Interviewer: The target is a NUDIX domain-containing protein from Shimazuella, possibly just one domain of it, and the binder is an 87-residue minibinder.

Target: MQVLQTYHDVLWLPQPNKISEVLSSDLPPMEQITTVFGLITYKKQILLANLYRGWDLPGGHVEEGESLEETLVREVYEETKVIVEKPALIGYQQMEVLAEKPNEYRYPYPVSYQVHYHAKVRKICDFTGDQETTGRGFFTYEQVKGLENLQLRLGLISHILEKIV

Starting design: QPLYFGGMADFFTDLDENFNPNNEDDLLELIRYMIDKYGGKLTEEQLERMAQFLLRIVEKSKLDEESKKNLEKEIYSKKEEVLKKMQ

Here is the predicted structure of the unmutated complex.
Amino acid sequence: MQVLQTYHDVLWLPQPNKISEVLSSDLPPMEQITTVFGLITYKKQILLANLYRGWDLPGGHVEEGESLEETLVREVYEETKVIVEKPALIGYQQMEVLAEKPNEYRYPYPVSYQVHYHAKVRKICDFTGDQETTGRGFFTYEQVKGLENLQLRLGLISHILEKIV
Amino acid sequence: QPLYFGGMADFFTDLDENFNPNNEDDLLELIRYMIDKYGGKLTEEQLERMAQFLLRIVEKSKLDEESKKNLEKEIYSKKEEVLKKMQ
């Protein structure tokens, strides 16, 4: 387990708070995992989906009856029409709420996790934009650094892009 | 401190499984939520960046031009309300 980067008092969580990017081959407790994200690589680039909120990693919420890997594969295909090789756990974002729990706070408390899987592209299928996703694309690390939605995941992204052969 | 407006929007929309980014009322609620909840915590420059983020969401929507203009007016109106409080 290795902490790559830590962020304090982000605005979208109750404050004080702490978000850590963590490399790990071990899953955190399943009941504290909210979301699975894919670090999908192709030619030293990362697959992004153009969602309503802009370019972001493909992923989604864990559903009952699915494994985390099944969730990842399904969400990546649904959002981008990309079929991936077998995913491997890389790590997670650990979100710690140090404040007292607000009544409206719906994530696991005081700690929740957004897990990140790496997978290589197996096949890039035809893409037609829909209500949820208007585009897909492969971005270099330099391009990703310019995207506001990716700023809290740059440690994980740079790690995987430097480690692939 | 990095800003993650996408995370702010997701926190709101995670609570509403029926959120439709091509529905004017749903976008209006998102705009009001983000600016009312976070606007007072931002610098003027950061507030401008939040407004631009919301304008991009409106631009990407499949709403007609009249609906888009209504939403844009709400963004600017709410931003001005926050700016007045900063004085």
């Amino acid at each position: 387990m290795q902490v790559l980067q830590t962020y304090h008092d982000v605005l979208w969580l109750p404050q004080p708070n702490k978000i850590s990017e963590v490399l790990s081959s071990d899953l955190p407790p399943m009941e504290q995992i909210t979301t699975v994200f894919g670090l999908i690589t192709y030619k030293k680039q990362i697959l992004l989906a153009n969602l309503y909120r802009g370019w972001d990693l493909p992923g989604g919420h864990v559903e009952e009856g699915e494994s985390l890997e099944e969730t990842l594969v399904r969400e990546v295909y649904e959002e981008t029409k990309v079929i991936v090789e077998k995913p491997a756990l890389i790590g997670y974002q650990q979100m710690e709420v140090l404040a007292e729990k607000p009544n409206e706070y719906r994530y696991p408390y005081p700690v929740s996790y957004q897990v990140h899987y790496h997978a290589k592209v197996r096949k890039i299928c035809d893409f037609t934009g829909d209500q949820e996703t208007t585009g897909r694309g492969f971005f270099t690390y330099e391009q990703v650094k310019g995207l506001e939605n990716l700023q809290l995941r740059l440690g994980l992204i740079s790690h995987i892009l430097e480690k692939i052969v | 401190q990095p800003l993650y407006f996408g995370g702010m929007a997701d926190f709101f929309t995670d609570l509403d499984e029926n959120f439709n980014p091509n529905n004017e009322d749903d976008l209006l609620e998102l705009i009001r939520y983000m600016i009312d909840k976070y606007g007072g915590k931002l610098t003027e420059e950061q507030l401008e960046r939040m407004a631009q983020f919301l304008l991009r969401i409106v631009e990407k929507s499949k709403l007609d031009e009249e609906s888009k203009k209504n939403l844009e007016k709400e963004i600017y109106s709410k931003k001005e309300e926050v700016l007045k409080k900063m004085q």

Where is the site?

Designer: It lies mostly on target loops, around Trp12, Tyr52, Arg53 and Tyr105 to Tyr107, plus a helix bearing Glu148. No binder here has been made or tested, so structures and outcomes alike are computed.

Interviewer: How does the binder mutation Glu17Pro alter the interaction?

Designer: Glu17 sits in a loop without lasting target contact. Predicted binding is essentially unaltered. Proline makes no lasting contact either, though binder Asp14 now rests against target Tyr107. We keep the starting design.

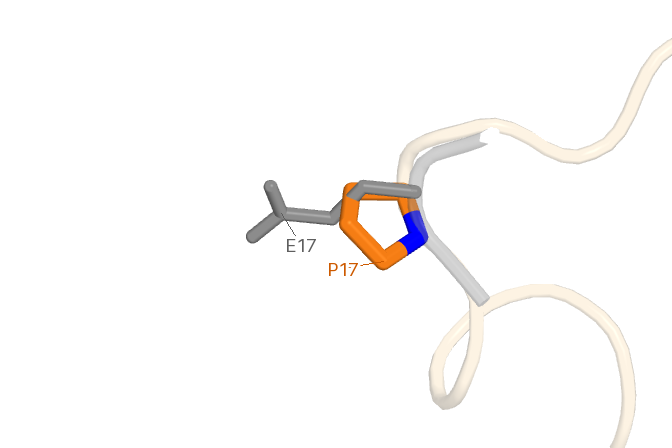
Glu17Pro, with no target residue near enough to draw; close-ups show old side chains gray, new ones orange and target residues blue. Dashes in these pictures mark polar contacts in a single prediction; the text counts only contacts that most of the models share.

Interviewer: What would you expect from Phe11His/Asn22Arg?

Designer: Phe11, in the first helix, lies against target Tyr105 and Tyr107, while loop residue Asn22 grazes target Gln131. Probably much weaker binding. No reliable complex emerges. Histidine may be too polar for that aromatic patch, but Asn22Arg could contribute.

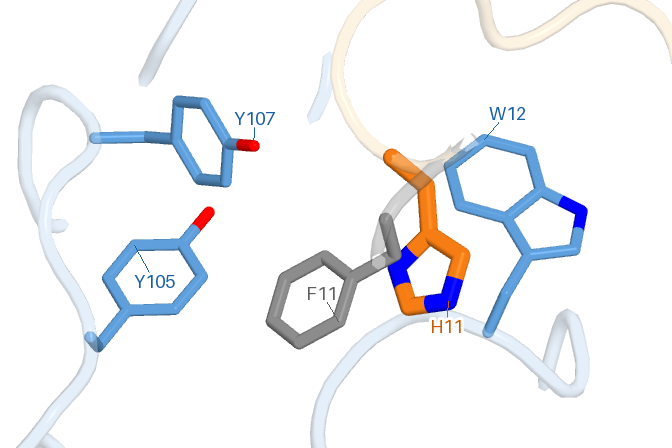
Phe11His with target Trp12, Tyr105 and Tyr107.

Interviewer: With only Asn23Ser, would binding stay the same?

Designer: Asn23 is a loop residue with no stable target contact. Yes, the prediction is about the same. Serine also stays clear, and the Asp14 contact with target Tyr107 reappears. We leave it out.

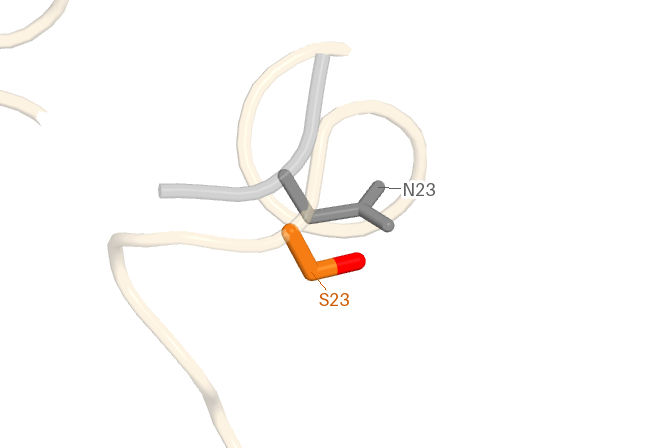
Asn23Ser, with no target residue within drawing range.

Interviewer: What does Phe11Tyr/Phe19Ser do?

Designer: Phe11 meets the target's Tyr105 and Tyr107, and loop residue Phe19 its Tyr52. The predicted interaction is greatly diminished, with no dependable placement. Burying a hydroxyl at 11 or losing the ring at 19 could explain it.

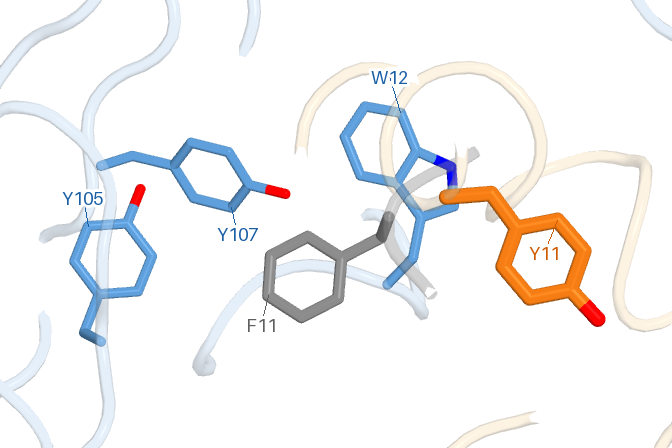
Phe11Tyr beside target Trp12, Tyr105 and Tyr107.

Interviewer: What should Ala9Gly/Phe53Arg do to binding?

Designer: Ala9, in the first helix, touches target Tyr52. Binder Phe53, in the third, lies against target Arg53. Probably weaken it greatly. The binder's position becomes uncertain. Glycine may loosen the helix, and the new arginine would face a like charge.

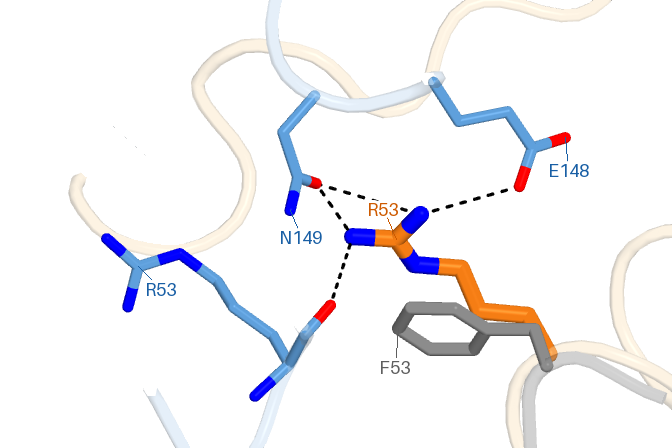
Phe53Arg with target Arg53, Glu148 and Asn149.

Interviewer: Would binding hold steady with Arg49Val/Lys62Glu?

Designer: Arg49, in the third helix, brushes target Glu148, and loop residue Lys62 brushes target Asp130 and Gln131. No, it is predicted to decrease. Val49 loses contact, while Glu62 leans on Gln131. Both mutations remove positive charge near target acids, which may be the cost.

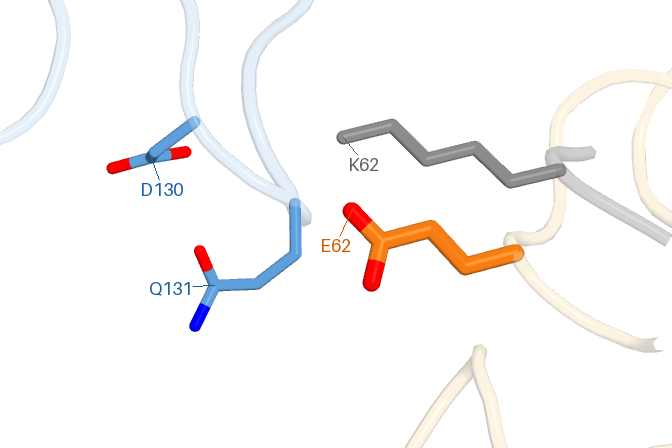
Lys62Glu near target Asp130 and Gln131.

Interviewer: How does Phe19Tyr/Ile57Val affect the interaction?

Designer: Both original residues touch target Tyr52, and Ile57, in the third helix, also reaches target Arg53. The modelled interaction is sharply diminished, leaving no credible arrangement. Perhaps this cluster fits too snugly to gain a hydroxyl or lose a methyl group.

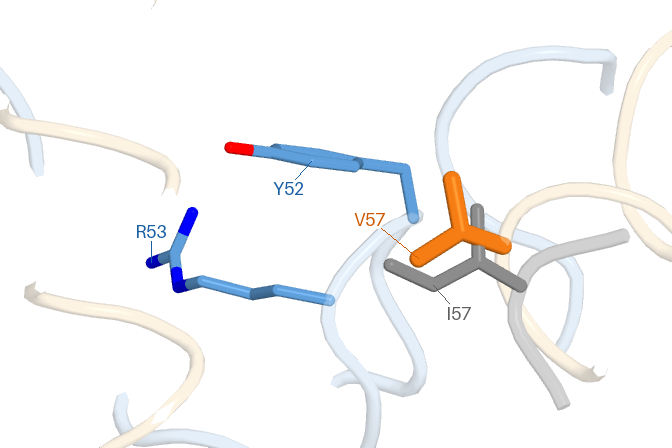
Ile57Val with target Tyr52 and Arg53.

Interviewer: What do you expect of Ala9Glu/Phe53Val?

Designer: Ala9 and Phe53 cover target Tyr52 and Arg53, respectively. Probably far weaker binding, with no trustworthy complex. Glutamate may crowd a tight space, and valine offers no flat face for the arginine.

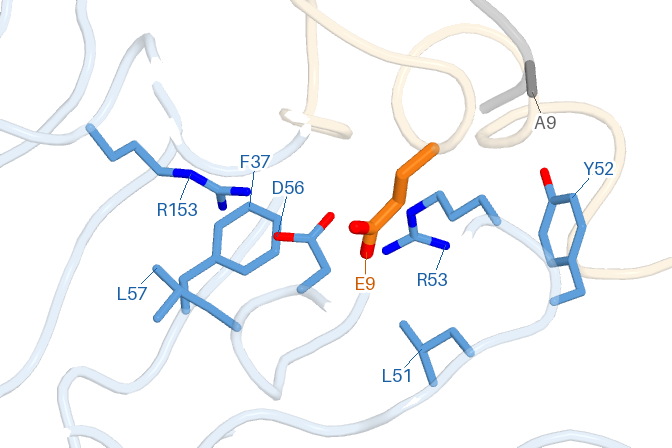
Ala9Glu laid onto the earlier design's pose, among target residues including Tyr52, Arg53 and Asp56.

Interviewer: Would Phe53Met/Arg56Lys leave binding unchanged?

Designer: Phe53 rests on target Arg53, and binder Arg56, on the same helix, forms a salt bridge with target Glu148. No, predicted binding falls steeply, and the docking is unreliable. Every Phe53 replacement so far removes the ring, suggesting it matters, but each comes with another mutation.

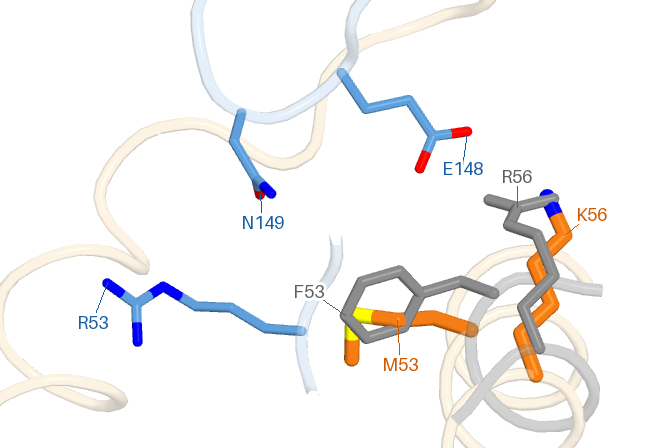
Phe53Met/Arg56Lys with target Arg53, Glu148 and Asn149.

Interviewer: How does Gly6Tyr change the interaction?

Designer: Gly6, in the first helix, makes a backbone hydrogen bond to target Asn149. The predicted interaction is diminished. Tyr6 contacts target Arg53 and Asn149, but that bond disappears, as does one from binder Tyr4 to target Asp56. The bulk probably prevents a close approach.

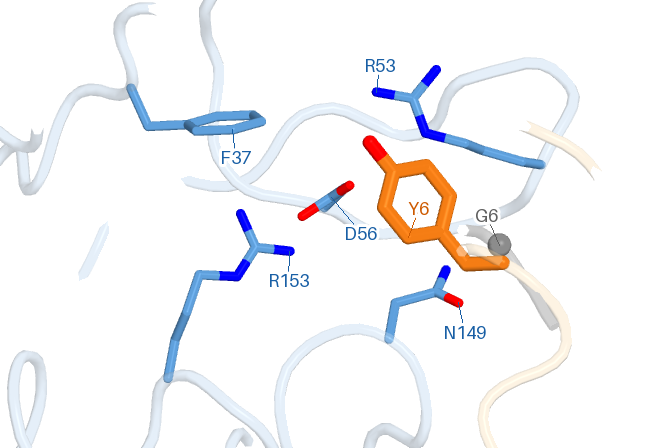
Gly6Tyr among target residues including Arg53, Asp56 and Asn149.

Interviewer: What might Tyr4Leu do?

Designer: Tyr4, just before the first helix, touches target Trp12, Asn149 and Leu152 and hydrogen-bonds to target Asp56. Probably strengthen binding. Leu4 retains Leu152, and the backbones of Leu4 and binder Phe5 bond to target Glu148, which loses its salt bridge to Arg56. Binder Phe11 gains target Trp12, and Asp14 gains target Tyr107. The smaller side chain may let the helix settle better. This becomes the working design.

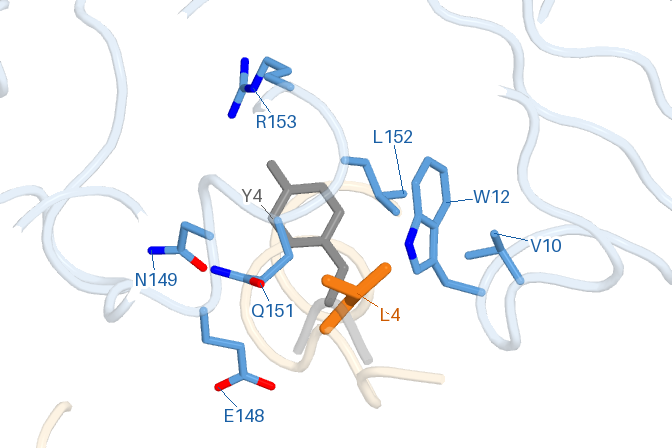
Tyr4Leu with target residues including Trp12, Glu148 and Leu152.

Interviewer: If Gly7Asn/Leu15Gln were the only difference from that design, would binding stay the same?

Designer: Gly7, in the first helix, skims target Trp12, and loop residue Leu15 touches target Arg106. No, it is predicted to increase. Asn7 lies against Trp12, and Gln15 reaches target Tyr107 as well as Arg106. Binder Phe11 adds target Leu13 and Thr13 nestles against target Tyr52, although Phe5 loses its hydrogen bond. Broader coverage may explain the gain, and both mutations carry forward.

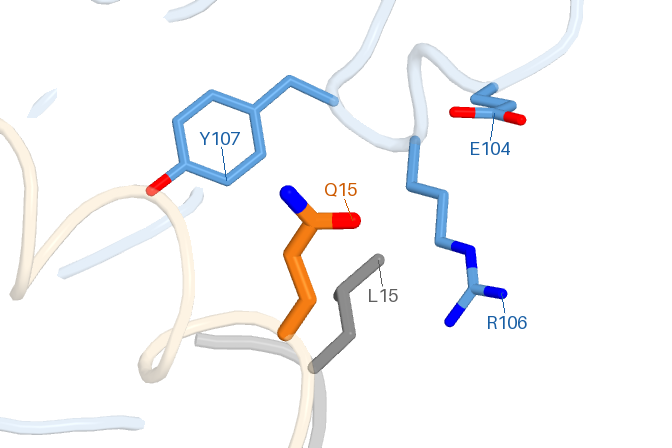
Leu15Gln with target Glu104, Arg106 and Tyr107.

Interviewer: How does Ala9Glu/Phe11Lys alter things?

Designer: Ala9 touches target Tyr52 and bonds to it through the backbone. Phe11 contacts target Trp12, Leu13, Tyr105 and Tyr107. The computed interaction is greatly diminished, with no convincing fit. Either charge could be costly to bury.

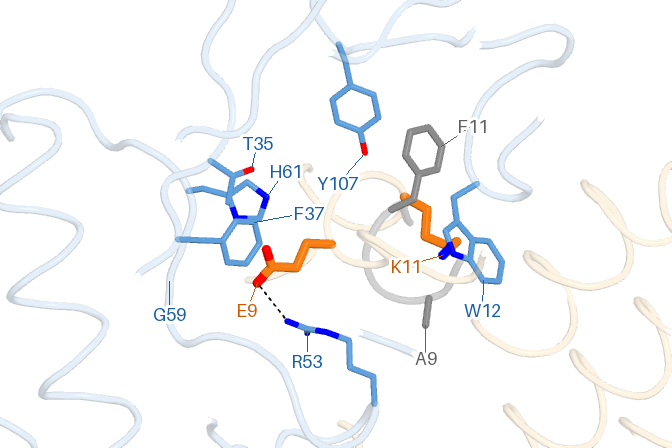
Phe11Lys/Ala9Glu among target residues including Trp12, Arg53 and Tyr107.

Interviewer: What would you expect from Asn20Thr?

Designer: Asn20, in a loop, only grazes target Gln131. Probably much weaker binding, with no reliable placement. The contacts don't explain this. Asparagine may shape the loop carrying binder Phe19 and Pro21.

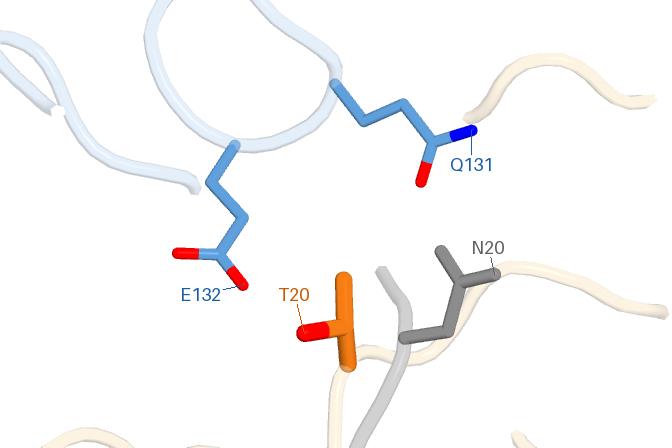
Asn20Thr laid onto the earlier design's pose, near target Gln131 and Glu132.

Interviewer: Would binding be the same with Thr13Ala/Asp16Asn?

Designer: Thr13, in the first helix, touches and hydrogen-bonds to target Tyr52, while loop residue Asp16 has no lasting contact. No, the prediction improves. Ala13 just brushes Tyr52, Asn16 stays clear, and binder Asn22 loses a bond to target Gln131's backbone. Contacts don't account for the gain, though alanine does suit helices. Both join the working design.

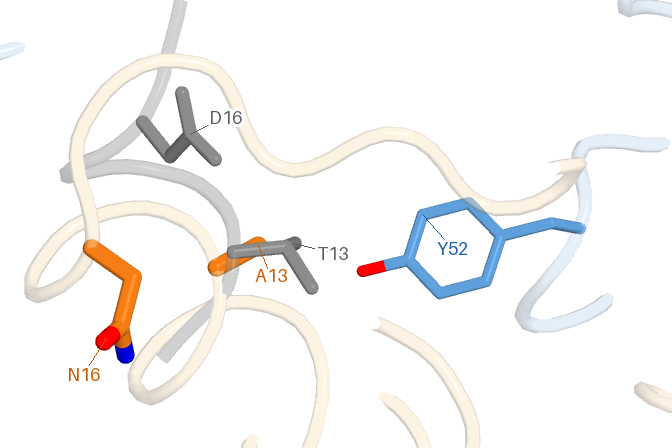
Thr13Ala/Asp16Asn with target Tyr52.

Interviewer: What does Met8Ile do to the interaction?

Designer: Met8, in the first helix, lies against target Leu11 and Trp12. Predicted binding is about unaltered. Ile8 keeps only Trp12, perhaps offset by new hydrogen bonds from binder Asn7 and Tyr38 to the backbones of target Asn149 and Leu11, respectively. Met8 stays.

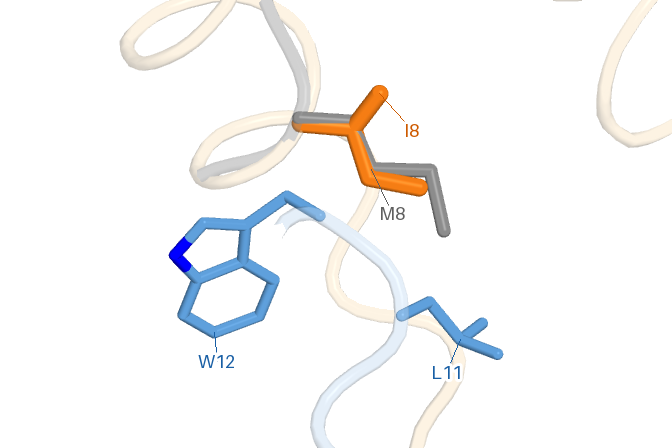
Met8Ile with target Leu11 and Trp12.

Interviewer: Which design is best overall?

Designer: The one carrying Tyr4Leu/Gly7Asn/Thr13Ala/Leu15Gln/Asp16Asn. It is predicted to bind far better than the start, with a confidently modelled interface.

Final design: QPLLFGNMADFFADQNENFNPNNEDDLLELIRYMIDKYGGKLTEEQLERMAQFLLRIVEKSKLDEESKKNLEKEIYSKKEEVLKKMQ

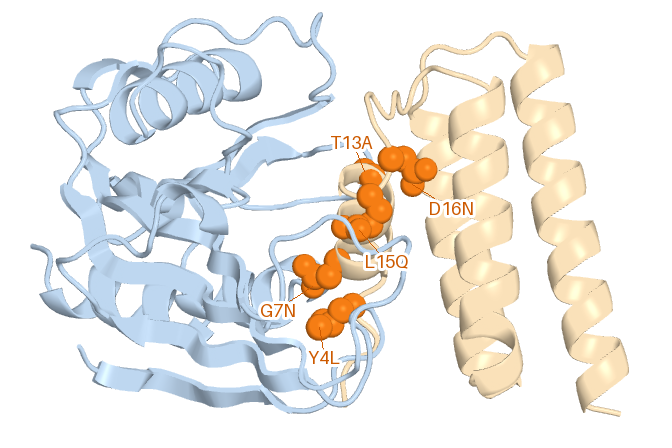
The final complex, target pale blue and binder pale orange, with side chains that differ from the start as orange spheres.

Interviewer: So what does this target want from a binder?

Designer: The predictions favor nonpolar cover for its exposed rings and arginine: binder Phe11 against target Trp12, Tyr105 and Tyr107, Phe19, Pro21 and Ile57 around target Tyr52, and Phe53 against target Arg53. Polar anchors accompany these: binder Asp10 pairs with target Arg53, Asp14 bonds to target His61 and Tyr107, and Lys60 to target Asn50 and Leu51.

On the binder, they favor leucine at 4, small residues at 6 and 9, methionine or isoleucine at 8, and asparagine at 20. Asn7 with Gln15, and Ala13 with Asn16, help as pairs. They argue against bulk at 6 and, on evidence from paired mutations only, against charge at 9 or 11, replacing the phenylalanines at 11, 19 and 53, shortening Ile57, or stripping positive charge from 49 and 62.